A minibinder against a bacterial DUF4160 protein

Our target is a bacterial protein containing a DUF4160 domain. The site is a helical stretch with a small hydrophobic patch, flanked by acidic residues and by loops carrying aromatic side chains.

Here is the target: MPKYYEYKIAGYYLYFTSHCTIEAMHVHASDRHLTESGSAKFFVKGNGDTVVQNRGILTDREISKIQAFIRMNYQEMYLAWAAYSDNSFYRG

And here is our starting binder, 66 residues long: QNISAKKIIALMERVFKRHKLKLGQMIKVARRLTRFVARQQGFSKKKARRILKAAIRLARKLAREQ

A model of the two together, with the target as the first chain:
Amino acid sequence: MPKYYEYKIAGYYLYFTSHCTIEAMHVHASDRHLTESGSAKFFVKGNGDTVVQNRGILTDREISKIQAFIRMNYQEMYLAWAAYSDNSFYRG
Amino acid sequence: QNISAKKIIALMERVFKRHKLKLGQMIKVARRLTRFVARQQGFSKKKARRILKAAIRLARKLAREQ
């Protein structure tokens, strides 16, 4: 699964499922050892705000840090997403 | 957040290089982002075409360097 960045944010890699045909732009947060249920997942809106689909085992502080990072970087992340998927930002 | 044409091109270059995108991927991304930003920020058709043309030139340059 491709990563948005080669480095961790709040202790987690941010990655996505390539060739996703069903879901809008999303971000998974994991340390590569968490199960799917233990990992966090966010949908990314066109203004950079996010909807937390699953918190996993992440703390409120970790979730907030990741959301703030996405708000600052969502256009760059969209470019990486768009290279592998035709779906766009989450609309609600 | 408003973004200038210069910043859009710099952003594309950074992503194209980071993910080692191929020419087809770079052109796809250039078209999608340009359309999105032009709609969101109200760019004229002329400005949007200028940005897209610059992004495609960048993509071709990077593909030749690979």
């Amino acid at each position: 699964m491709p990563k948005y960045y080669e480095y961790k944010i709040a202790g987690y890699y941010l990655y996505f499922t390539s060739h996703c045909t069903i879901e809008a732009m999303h971000v998974h947060a994991s340390d590569r050892h968490l199960t799917e249920s233990g990992s966090a997942k966010f949908f990314v809106k066109g203004n950079g705000d996010t909807v937390v689909q699953n918190r996993g085992i992440l703390t409120d502080r970790e979730i907030s840090k990741i959301q703030a990072f996405i708000r600052m970087n969502y256009q760059e992340m969209y470019l990486a997403w768009a290279a592998y998927s035709d779906n766009s930002f989450y609309r609600g | 957040q408003n973004i200038s044409a210069k910043k859009i091109i710099a952003l594309m270059e950074r992503v194209f290089k980071r993910h080692k995108l191929k020419l087809g991927q770079m052109i796809k991304v250039a078209r999608r982002l340009t359309r999105f930003v032009a709609r969101q920020q109200g760019f004229s058709k002329k400005k949007a075409r200028r940005i897209l043309k610059a992004a495609i030139r960048l993509a071709r340059k990077l593909a030749r360097e690979q």

Nothing here is measured; all structures and binding effects are computational predictions. Every mutation is in the binder, and each design is compared with its parent, the best design so far.

We begin with Val15Ile + Arg18Lys. The valine rests against target Glu76 and Leu79, while the arginine touches target Tyr5 and forms a salt bridge with Glu76. The prediction flags a possible large loss of affinity. No reliable bound arrangement emerges, so contacts cannot tell us why.

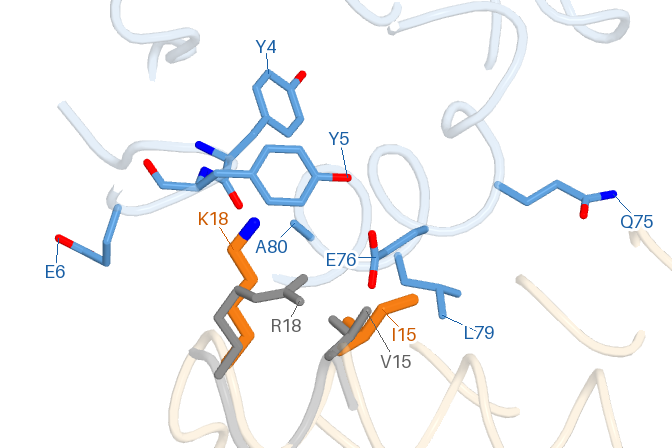
Val15Ile + Arg18Lys laid onto the parent's pose near Tyr5, Glu76 and Leu79, with old side chains gray, new ones orange and target residues blue. The close-ups each come from a single predicted structure, whose polar contacts are dashed; the text follows the consensus of the predictions, so the two can differ.

In Leu11Met, we replace a leucine lying against target Gln75, Glu76 and Leu79. Through this mutation, predicted affinity rises sharply. Methionine keeps those neighbours, while binder Met12 reaches target Leu79, and binder Phe36 and Gln40 reach target Tyr74. Its flexible, unbranched chain may help both binder helices settle. This becomes the parent.

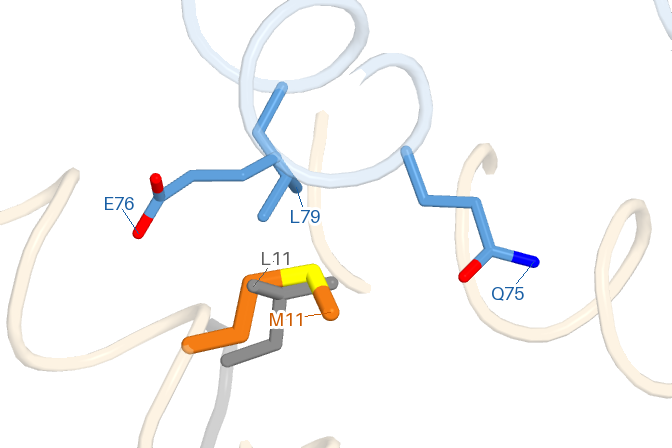
Leu11Met beside target Gln75, Glu76 and Leu79.

Now take Arg14Lys + Arg32Ile. Binder Arg14 pairs with target Glu76, and binder Arg32 hydrogen-bonds to target Tyr78 and the backbone of Ala82, Ser85, Asp86 and Asn87. With these mutations, modelled binding comes out much weaker than the parent's. Lysine preserves the salt bridge, but isoleucine merely touches Tyr78, making position 32 the likelier cause.

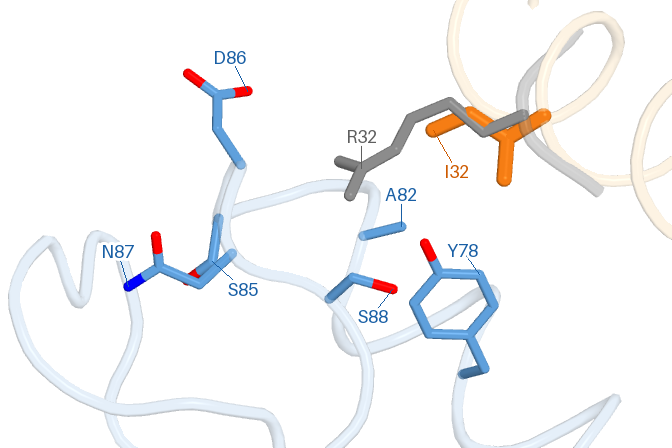
Arg32Ile near target Tyr78, Ala82 and Asp86.

Lys7Gln + Leu33Glu changes a lysine with no lasting target contact and a leucine touching target Leu79. Against the target, the pair makes for a better predicted binder. Glutamine stays out of contact, glutamate still meets Leu79, and binder Arg32 gains a salt bridge to target Asp86. Perhaps an acid helps organize this very basic helix, though neither mutation is tested alone. We carry both forward.

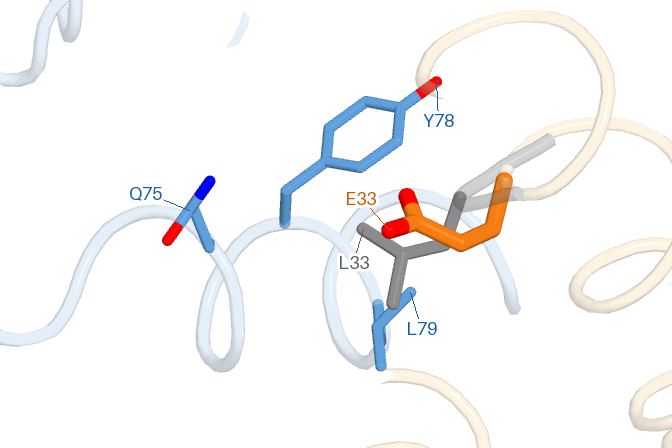
Leu33Glu beside target Gln75, Tyr78 and Leu79.

Next is His19Tyr + Arg32Ile. The histidine hydrogen-bonds to the backbone of target Tyr4 and touches Ala80; the arginine holds the target loop around Asp86. These mutations severely compromise computed affinity. Tyrosine bonds to the backbone of target Lys3 and Tyr4 and reaches Phe16 and Tyr84, but isoleucine gives up the loop's hydrogen bonds. Suspicion again falls on isoleucine, without clearing tyrosine.

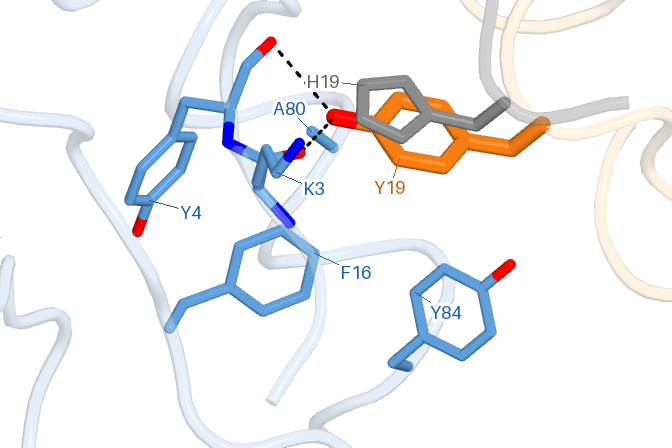
His19Tyr among target Lys3, Tyr4, Phe16 and Tyr84.

Ile3Tyr + Arg32Met replaces an isoleucine that grazes target Gln75 and the same loop-holding arginine. The prediction here is that affinity may be unchanged. Tyrosine settles against Gln75, methionine lies along target Ala82 and Asp86, and binder Lys28 picks up backbone hydrogen bonds. Methionine may mimic arginine's long stem better than branched isoleucine does, or tyrosine may offset a loss. We keep the parent.

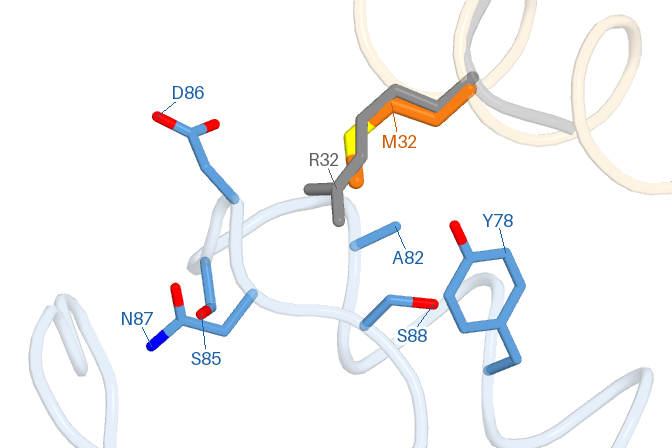
Arg32Met near target Ala82, Ser85 and Asp86.

Val15Ala shortens a side chain that touches target Glu76, Leu79 and Ala80. Through this one change, expected affinity falls steeply. Alanine reaches only Leu79, suggesting that valine's two methyl groups fill an important space against the target helix.

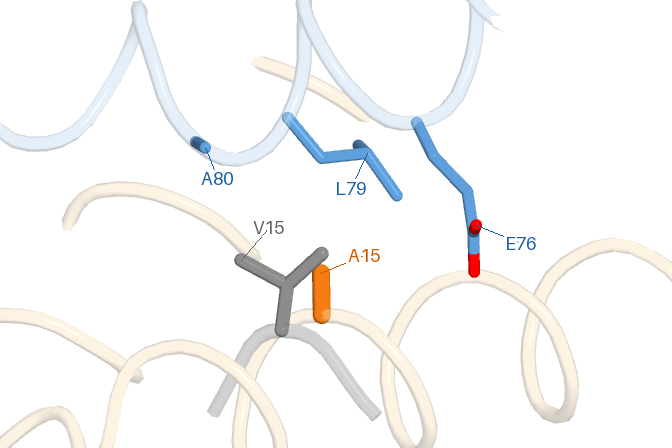
Val15Ala facing target Glu76, Leu79 and Ala80.

Arg18Ile replaces the arginine that spans target Tyr5 and Glu76. With it, predicted binding comes out far weaker than the parent's. Isoleucine makes no lasting contact, probably because it lacks both the reach to lie against the ring and the charge to pair with the acid.

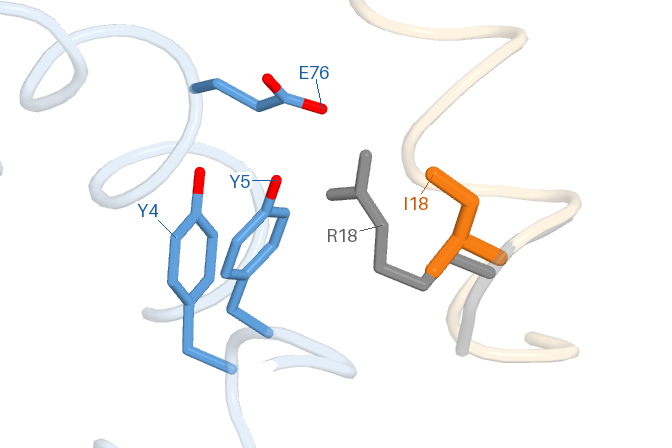
Arg18Ile near target Tyr4, Tyr5 and Glu76.

Consider Ile3Leu + Val29Ala. The isoleucine only brushes target Gln75, and the valine sits against target Leu79, Ala82 and Ala83. In the model, this pair makes for a better binder. Leucine rests more fully on Gln75, and alanine retains only Ala83. Binder Arg32 loses its salt bridge, but binder Met12 and Phe36 gain packing. A smaller residue at 29 may let the helix seat more closely, although leucine could also be responsible. This is our new parent.

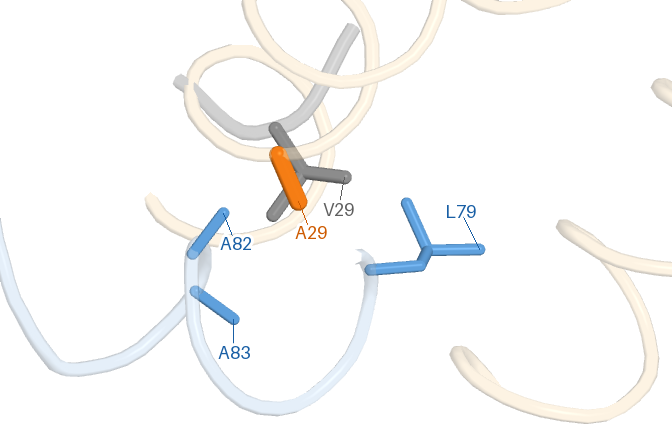
Val29Ala facing target Leu79, Ala82 and Ala83.

Ala29Gln + Gln40Arg changes the alanine on target Ala83 and a glutamine that hydrogen-bonds to target Tyr74, Gln75 and the Gly46 backbone. The mutations greatly compromise predicted affinity. The new glutamine bonds to the backbone of target Ala82, while arginine keeps only the Tyr74 hydrogen bond and touches Asn47. Farther away, binder Arg18 and His19 release target Tyr5 and Tyr4, so the added bulk may shift the whole binder.

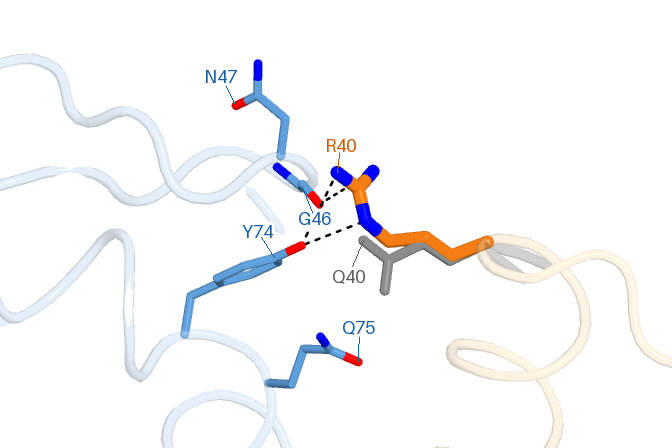
Gln40Arg among target Gly46, Asn47, Tyr74 and Gln75.

In His19Met + Gln25Gly, we replace the histidine bonded to target Tyr4 and a glutamine skimming target Ala83 and Tyr84. The calculation flags a possible loss of affinity. Methionine touches more of the target, including Pro2, Lys3 and Tyr84, but loses the backbone hydrogen bond. That loss may matter, and glycine may also loosen the binder's second helix.

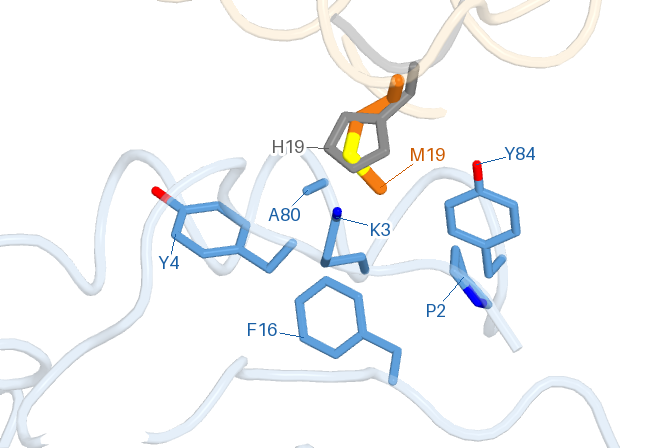
His19Met among target Pro2, Lys3, Tyr4 and Tyr84.

Lys28Arg + Phe36Asp alters a lysine paired with target Asp86 and a ring nestled among target Tyr74, Gln75, Tyr78 and Phe89. Through these changes, computed affinity falls a long way. Arginine maintains the salt bridge, whereas aspartate contacts only Tyr78. Its new hydrogen bond there probably cannot repay the lost aromatic packing.

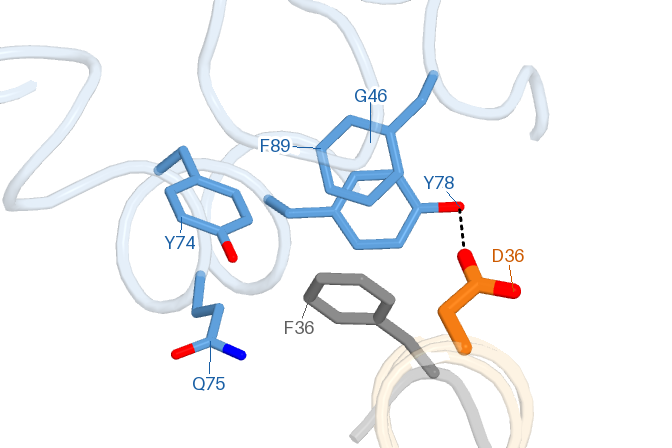
Phe36Asp among target Tyr74, Tyr78 and Phe89.

Turn to Gln1Lys + Lys28Ala. The glutamine bonds through its backbone to target Gln75, and the original lysine pairs with target Asp86. With both replaced, predicted binding comes out about equal to the parent's. The backbone bond survives, as it needs no particular side chain. The salt bridge disappears and binder Arg32 loses some loop bonds, suggesting that these are dispensable here. The parent stays.

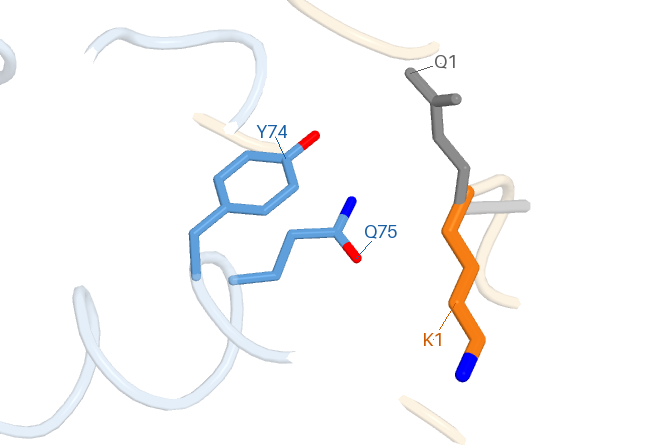
Gln1Lys near target Tyr74 and Gln75.

Glu33Arg reverses the charge of a residue resting on target Leu79. It makes for a worse binder in the prediction. Arginine adds a hydrogen bond to target Gln75, but binder Gln1 and Leu3 lose that same partner, and binder Phe36 leaves target Tyr74. The new contact seems to displace existing ones.

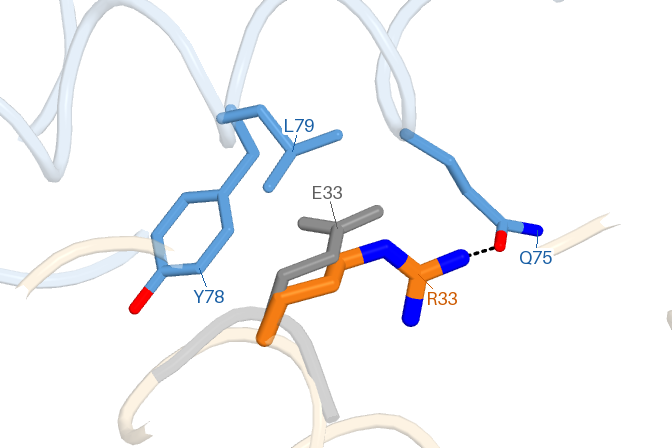
Glu33Arg beside target Gln75, Tyr78 and Leu79.

Glu33Phe swaps that same glutamate on target Leu79 for an aromatic ring. The mutation leaves predicted affinity essentially intact. Phenylalanine touches target Gln75 and Leu79, while binder Met11 and Phe36 each give up some packing. Gains and losses plausibly cancel, and we keep glutamate.

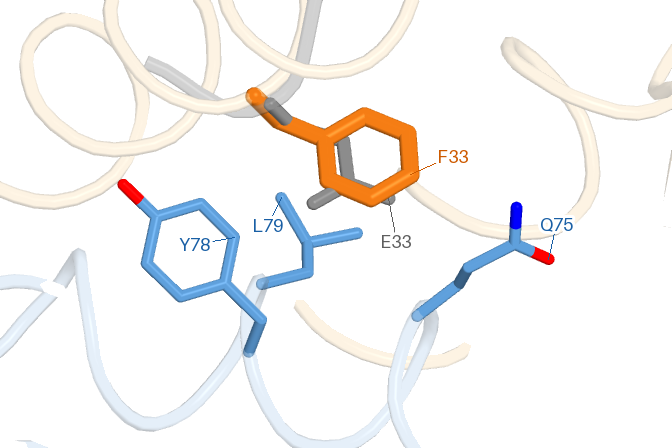
Glu33Phe beside target Gln75, Tyr78 and Leu79.

Ala29Met + Glu33Met replaces residues touching target Ala83 and Leu79, respectively. The prediction flags a possible large drop in affinity. Both methionines reach Leu79, and binder Phe36 loses target Gln75. The contacts alone hardly explain such a drop, though crowding at 29 would fit the earlier glutamine result.

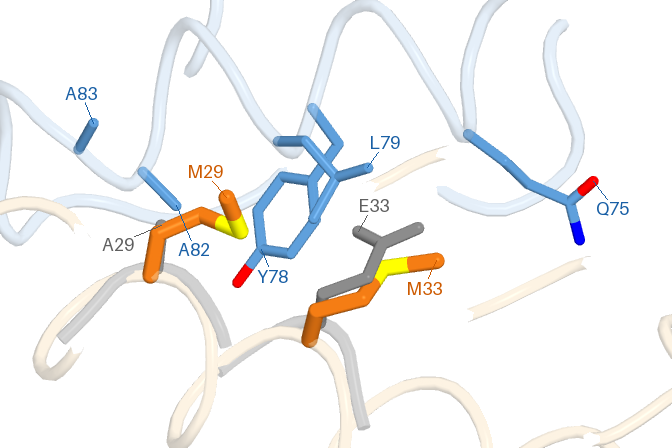
Ala29Met + Glu33Met facing target Gln75, Leu79 and Ala83.

The best design overall therefore carries Ile3Leu + Lys7Gln + Leu11Met + Val29Ala + Leu33Glu. It has a confidently modelled interface and is predicted to bind far better than the start.

Here is its sequence: QNLSAKQIIAMMERVFKRHKLKLGQMIKAARRETRFVARQQGFSKKKARRILKAAIRLARKLAREQ

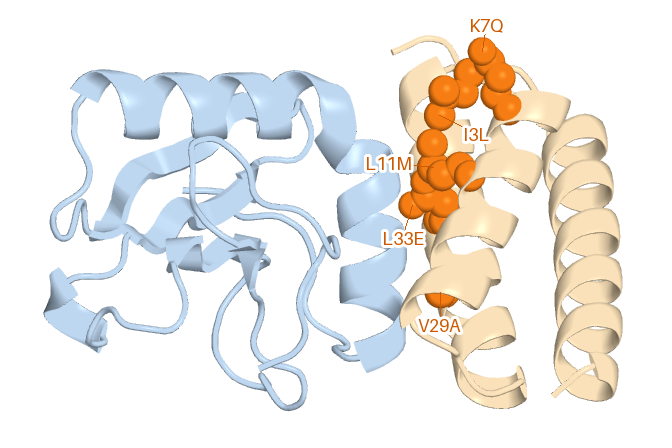
The final complex, with the target pale blue, the binder pale orange and side chains that differ from the start as orange spheres.

So what does this target want? On the binder's first helix, the predictions favor methionine at 11 and valine at 15 against the target helix, and arginine at 18 to span target Tyr5 and Glu76. Single mutations support all three. Less directly, they favor a positive charge at binder position 14 and a backbone-bonding histidine at 19.

On the second helix, where the evidence comes mostly from paired mutations, they favor a small residue at 29, a long one such as arginine at 32, phenylalanine at 36 among the target's aromatic rings, and a hydrogen-bonding glutamine at 40. Binder position 33 accepts glutamate or phenylalanine, and the charge at 28 appears optional.

The predictions argue against alanine at 15, isoleucine at 18 and arginine at 33. More tentatively, they warn against bulk at 29, isoleucine at 32 and a small acid at 36.